Student: The target is a methyltransferase from a Candidatus Woesearchaeota archaeon, possibly just one domain of it: MKLHLGCGKRSIPGFIHIDKDPYAHLDYQRDIKDLSIFENNSVDLIYSCHCFNYLDDDEAKIALKEWHRALKRGGILRIAVPDFAAIVEAYLKFKDLKLLKRLITGYYKSKSDVDYHRAVYDEKTLSNLLLECGFSRVLKYDWRRTSHADHDDYSQAYLPHMDKEHGLHMSLNLEAVK

The starting minibinder is: GLSAAERAALARDTRDLRRIARELRKMLRRLRAEPDAGSPESREMQRKTRAILRVVLERLRENAAIASGRGPAFRRQ

Co-folded model of the target and the binder:
């Protein structure tokens, strides 16, 4: 059983698709912090791509503890968020304050609301948070080696735009084990 | 003076810059509190983060001057 949390319009074959906003392909329309429909230790993989960063510090802990509960022992959380270290490098390289604002604060508009990033992560801060919430063996993952590499999303974001061969990888992509 | 649209854009820009400054300060606190805060890698990250924070704070001061009618034409020497 594989969950794609905060999937938006994206559909990856073999995943159960969950988002709080309505999309035709969703299996469940739910807040990603609430997986109560899944039993303890029932999920093999949770994939969250550039949605976790919209949670504030308290909400982030609630979500991670719930995701940990739902995962099987040995189950994997695959999580991608904007990479603060990469954002710093991008600003120093391009000296573009408009770009920095977009990367740090984000911008998300649903039919009913506008939302912004509420937390910023680098590898160490996200790894420590994952460990604090009960996960282990936190490592970077290579999006090219996933089963969903052919489904483009923000885990594959580079600067300059679409320069996946020579560009700066803008996403912090971690896997953690229950 | 500033048009209503210009005033709204300036307010939005200022709000966004304040959010960025808050996140940069939070990141600096985290980096300084870590056991390896003295490592070369951590020191470099702290330095880069402080440099970016300084630019954000300078822009916030410029926005405040524009909003009060002391815009860029009154640049400090």
């Amino acid at each position: 059983m594989k969950l794609h949390l905060g999937c938006g319009k994206r559909s990856i074959p073999g995943f159960i698709h969950i988002d709080k906003d309505p999309y035709a392909h969703l299996d469940y329309q739910r807040d990603i912090k609430d997986l109560s429909i899944f039993e303890n230790n029932s999920v093999d993989l949770i994939y969250s791509c550039h949605c976790f960063n919209y949670l504030d510090d308290d909400e982030a802990k609630i979500a991670l503890k719930e995701w940990h509960r739902a995962l099987k022992r040995g189950g994997i959380l695959r999580i991608a968020v904007p990479d603060f270290a990469a954002i710093v490098e991008a600003y120093l390289k391009f000296k573009d304050l408009k770009l920095l604002k977009r990367l740090i604060t984000g911008y998300y508009k649903s039919k009913s609301d506008v939302d912004y990033h509420r937390a910023v992560y680098d590898e160490k801060t996200l790894s420590n948070l994952l460990l604090e919430c009960g996960f282990s063996r936190v490592l970077k993952y290579d999006w090219r080696r996933t089963s969903h590499a052919d489904h483009d999303d923000y885990s594959q974001a580079y600067l300059p735009h679409m320069d996946k061969e020579h560009g700066l990888h803008m996403s912090l992509n971690l896997e953690a084990v229950k | 003076g500033l048009s209503a649209a210009e005033r709204a854009a300036l307010a939005r820009d200022t709000r966004d810059l304040r959010r960025i400054a808050r996140e940069l300060r939070k990141m600096l606190r985290r980096l300084r509190a870590e056991p390896d805060a003295g490592s070369p890698e951590s020191r470099e990250m702290q330095r880069k983060t402080r440099a970016i924070l300084r630019v954000v704070l300078e822009r916030l001061r410029e926005n405040a001057a524009i909003a009060s009618g002391r815009g860029p034409a009154f640049r400090r020497q």

Tutor: Every structure and binding outcome here is a prediction from a modelled interface, not a measurement.

Student: What does p.Ala51Glu do in the first round?

Tutor: The variant is expected to bind about as well as the start. Position 51, on the binder's second helix, makes no steady target contact as either alanine or glutamate, so the new charge seems to have no partner. The start remains the running best.

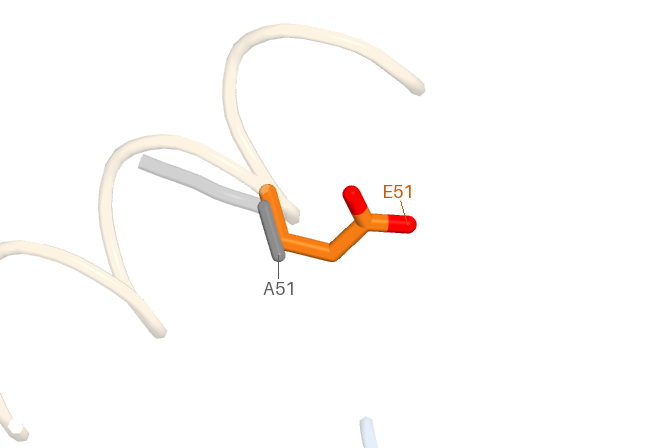
The p.Ala51Glu site, with no target residue near enough to draw; close-ups show old side chains in gray, new ones in orange and target residues in blue. The close-ups each come from a single predicted structure, whose polar contacts are dashed; the text goes by what most predictions agree on, which may be fewer bonds.

Student: And p.Leu17Val, on the first helix?

Tutor: That is expected to be a weaker binder, so it is dropped. Leu17 packs against the target's Lys101, whose long side chain offers a hydrocarbon surface. Valine may be too short to reach, though the variant's placement is too uncertain to tell.

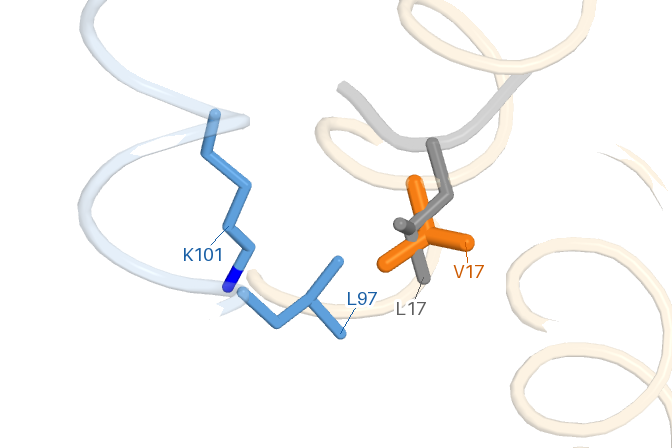
The p.Leu17Val swap beside target residues Leu97 and Lys101.

Student: What about p.Met27Arg/p.Met45Ile?

Tutor: Expect a much weaker binder. In the start, Met27 on the first helix nestles against the target's Phe84, Val120 and Tyr121, while Met45 on the second meets its Phe84 and Ala85. A charge in that greasy patch could be costly, but no reliable binding arrangement emerges, and either swap might be responsible. Neither stays.

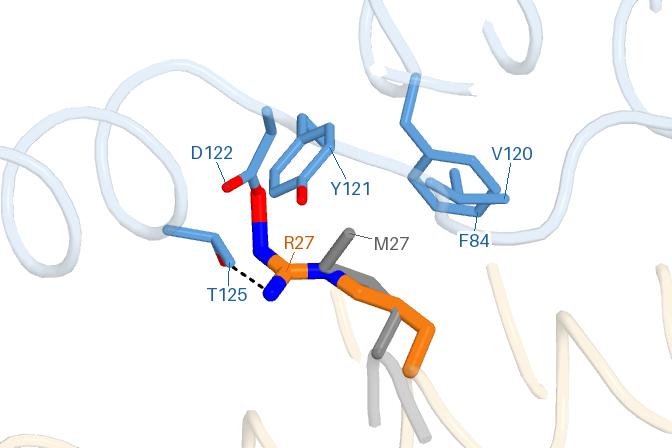
The p.Met27Arg swap near target residues Phe84, Val120 and Tyr121.

Student: How does p.Thr49Trp fare?

Tutor: It too is expected to be a far weaker binder, and is set aside. Thr49, on the second helix, already rests on the target's Phe84. The model cannot place the variant with confidence; perhaps tryptophan's double ring needs more room than this spot offers.

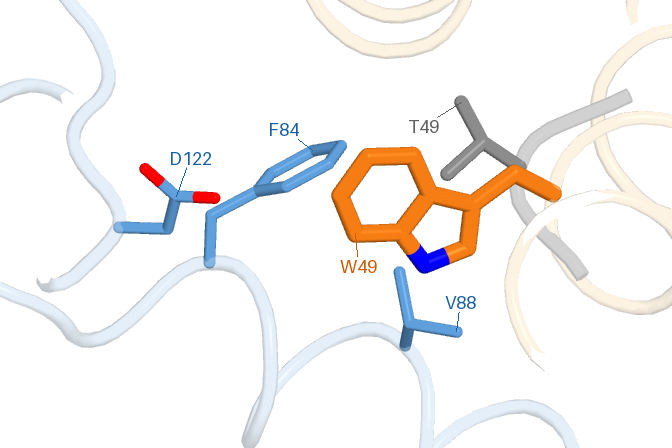
The p.Thr49Trp swap with target residues Phe84, Val88 and Asp122.

Student: Next is p.Leu17Pro/p.Met27Gln.

Tutor: The prediction is a much weaker binder, with no dependable new contacts to inspect. Proline can disrupt the helix holding position 17 against the target's Lys101, and glutamine brings a polar amide to the patch around its Phe84. Both are plausible causes, and both are discarded.

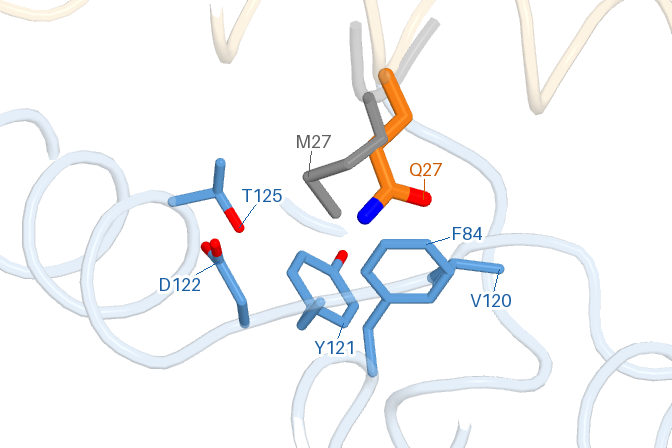
The p.Met27Gln swap, laid onto the earlier design's pose, near target residues Phe84, Val120 and Tyr121.

Student: What happens with p.Met27Glu alone?

Tutor: A far weaker binder is expected, so methionine stays. The variant's position on the target is unresolved, but this time one swap accounts for the loss. I infer that the target's Phe84, Val120 and Tyr121 prefer a nonpolar partner, which also fits the rounds containing arginine and glutamine here.

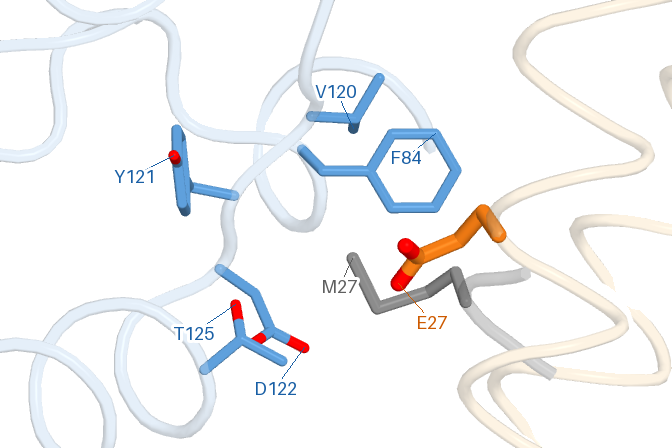
The p.Met27Glu swap among target residues Phe84, Val120 and Tyr121.

Student: And p.Ile52Val, on the second helix?

Tutor: This is expected to be a much stronger binder, and it becomes the running best. Ile52 packs against the target's Val88 and Tyr91; Val52 keeps Tyr91 and exchanges Val88 for Leu92 and Leu100. The binder's Lys48 also gains packing with the target's Glu89, and the binder's Val55 with Tyr91. Removing one carbon may let the helix settle more snugly.

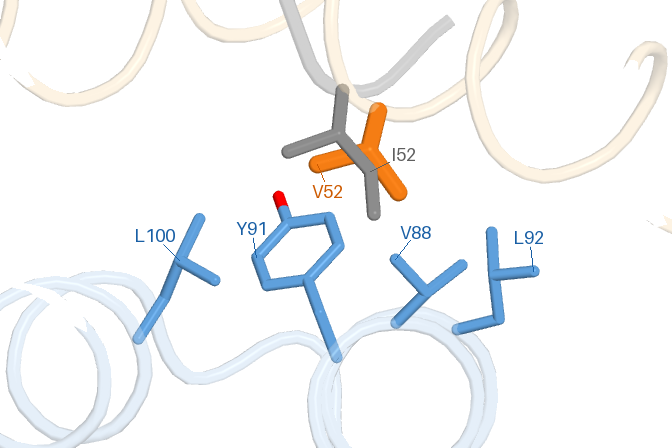
The p.Ile52Val swap with target residues Val88, Tyr91, Leu92 and Leu100.

Student: Building on that, what does p.Asp13Glu/p.Leu17Val give?

Tutor: A much weaker binder than the running best is expected, and the pair is dropped. On the first helix, Asp13 forms a salt bridge with the target's Lys101, and Leu17 now touches both Leu97 and Lys101. Neither replacement holds a steady contact, and the binder's Ile20 loses the target's Ile104. Val17 was unfavorable before, so the glutamate's share is unclear.

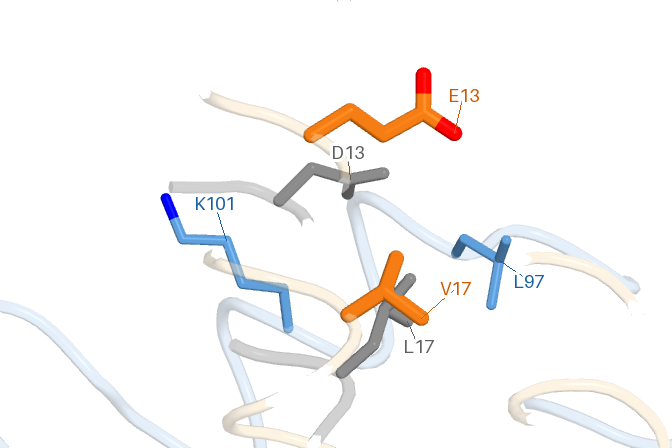
The p.Asp13Glu/p.Leu17Val swaps near target residues Leu97 and Lys101.

Student: What about p.Leu17Met?

Tutor: With methionine, the design is expected to be a weaker binder. Met17 keeps the target's Lys101 but loses its Leu97. Since valine also falls short, leucine's particular length and branching seem to matter beyond being nonpolar. Leu17 stays.

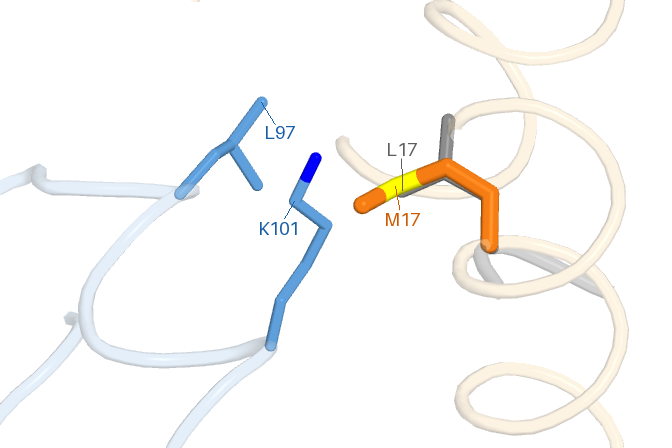
The p.Leu17Met swap beside target residues Leu97 and Lys101.

Student: How does p.Val52Asn compare?

Tutor: It is expected to be a far weaker binder, so valine is retained. Asparagine is similar in size, but its amide needs hydrogen-bond partners that the nonpolar surface of the target's Tyr91, Leu92 and Leu100 probably cannot supply. That is an inference, as the modelled complex is unreliable.

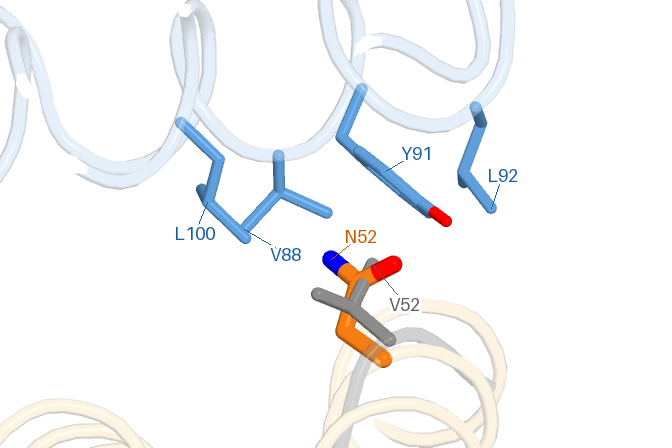
The p.Val52Asn swap, laid onto the earlier design's pose, near target residues Tyr91, Leu92 and Leu100.

Student: And p.Val56Arg?

Tutor: The expectation is again a much weaker binder, and the swap is left behind. Val56, on the second helix, only grazes the target's Leu100. The variant finds no convincing placement, but a long, charged side chain may fit poorly even where the original contact is light.

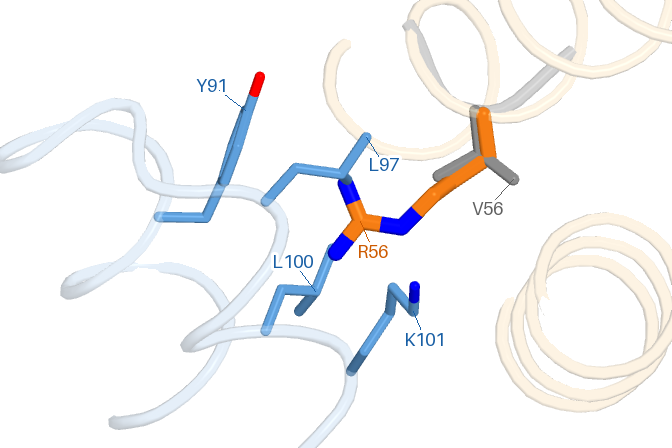
The p.Val56Arg swap, laid onto the earlier design's pose, with target residues Tyr91, Leu97, Leu100 and Lys101.

Student: What does p.Ile20Val do?

Tutor: It yields what is expected to be a stronger binder, and the new running best. On the first helix, Ile20 touches the target's Leu100, Lys101, Ile104 and Thr105; Val20 keeps all but Thr105. Losing a contact does not explain the gain, though a smaller side chain might ease crowding.

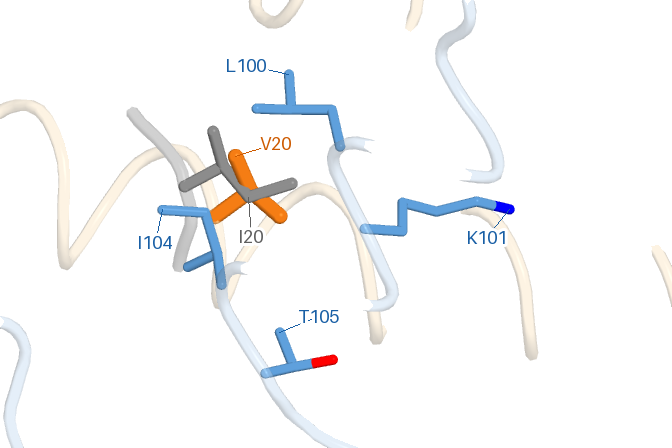
The p.Ile20Val swap with target residues Leu100, Lys101, Ile104 and Thr105.

Student: And p.Arg15Lys, on the same helix?

Tutor: Predicted binding is essentially unchanged, so the running best stands. Arg15 donates a hydrogen bond to the target's Tyr116, whereas Lys15 has no steady contact. That bond apparently contributes little.

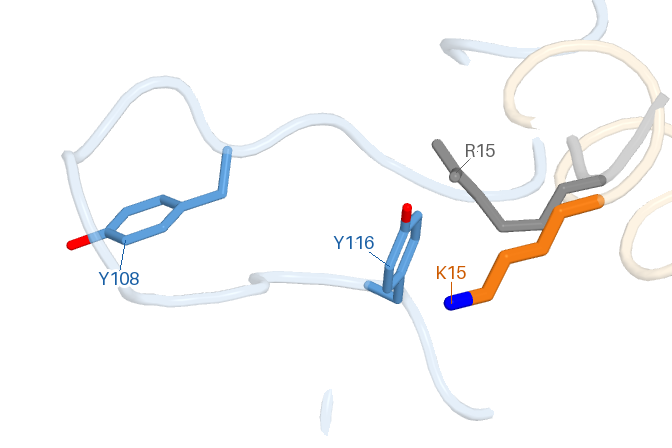
The p.Arg15Lys swap near target residues Tyr108 and Tyr116.

Student: What comes of p.Glu23Gln/p.Val55Ala?

Tutor: Together they are expected to make a stronger binder, which takes over as the running best. On the first helix, Gln23 keeps glutamate's packing against the target's Ile104 and Val120 and adds a hydrogen bond to its Arg118 backbone. An amide can donate such a bond, while a charged carboxylate cannot. On the second helix, Ala55 still touches the target's Tyr91, as valine did. The binder's Leu17 loses the target's Leu97, so that contact is evidently not essential. Neither swap appears alone, so the credit cannot be divided.

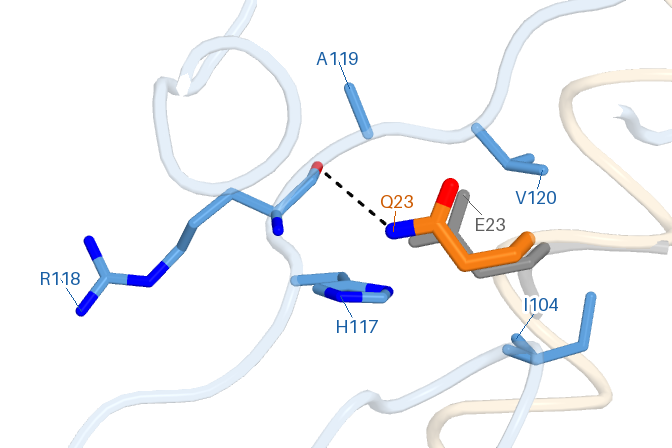
The p.Glu23Gln swap with target residues Ile104, Arg118 and Val120.

Student: How about p.Arg19Phe?

Tutor: It is expected to be neither a clearly stronger nor a clearly weaker binder, and is not carried forward. Arg19, on the first helix, lies against the target's Tyr116; Phe19 adds its Ile104 and Thr105. The binder's Arg15 and Asp16 gain hydrogen bonds to Tyr116, but its Gln23 loses the backbone bond to Arg118. The gains and the loss may cancel.

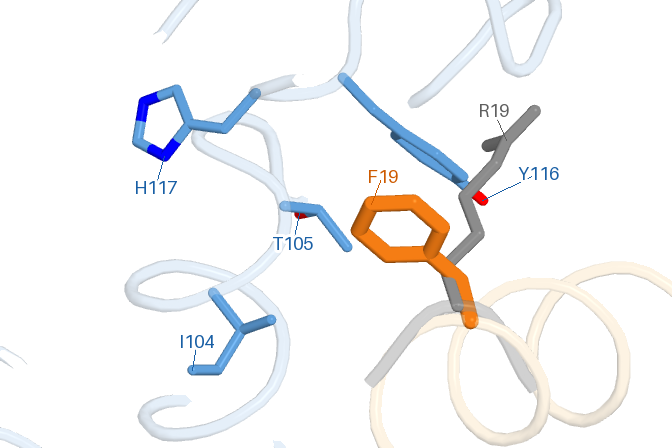
The p.Arg19Phe swap with target residues Ile104, Thr105 and Tyr116.

Student: Which design is best overall?

Tutor: The one carrying p.Ile20Val/p.Glu23Gln/p.Ile52Val/p.Val55Ala. It has a confidently modelled interface and is expected to be a much stronger binder than the start: GLSAAERAALARDTRDLRRVARQLRKMLRRLRAEPDAGSPESREMQRKTRAVLRAVLERLRENAAIASGRGPAFRRQ

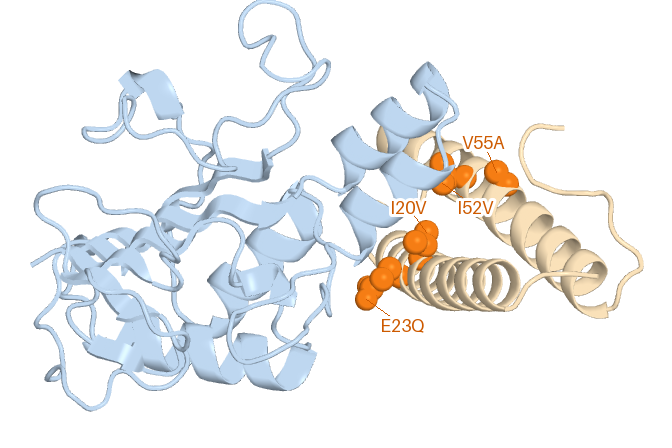
The final complex, with the target in pale blue, the binder in pale orange and side chains that differ from the start as orange spheres.

Student: So what does this target want from a binder?

Tutor: The predictions favor two helices presenting well-fitted nonpolar side chains. That means methionine at binder position 27 against the target's Phe84, Val120 and Tyr121; valine at 52 against its Tyr91, Leu92 and Leu100; valine at 20 against its Leu100, Lys101 and Ile104; and leucine at 17 beside its Lys101. Gln23 and Ala55 are favored as a pair.

Salt bridges flank this core: binder Asp13 to target Lys101, binder Lys26 and Arg30 to target Asp57, binder Asp36 to target Lys124, and binder Lys48 to target Glu89. None is tested in isolation.

Binder positions 15, 19 and 51 tolerate the swaps tried. The predictions argue against charged or polar replacements at 27, 52 and 56, a bulky ring at 49, and replacing Leu17. At 20 and 52, they favor the smaller valine over isoleucine, suggesting that fit matters more than bulk.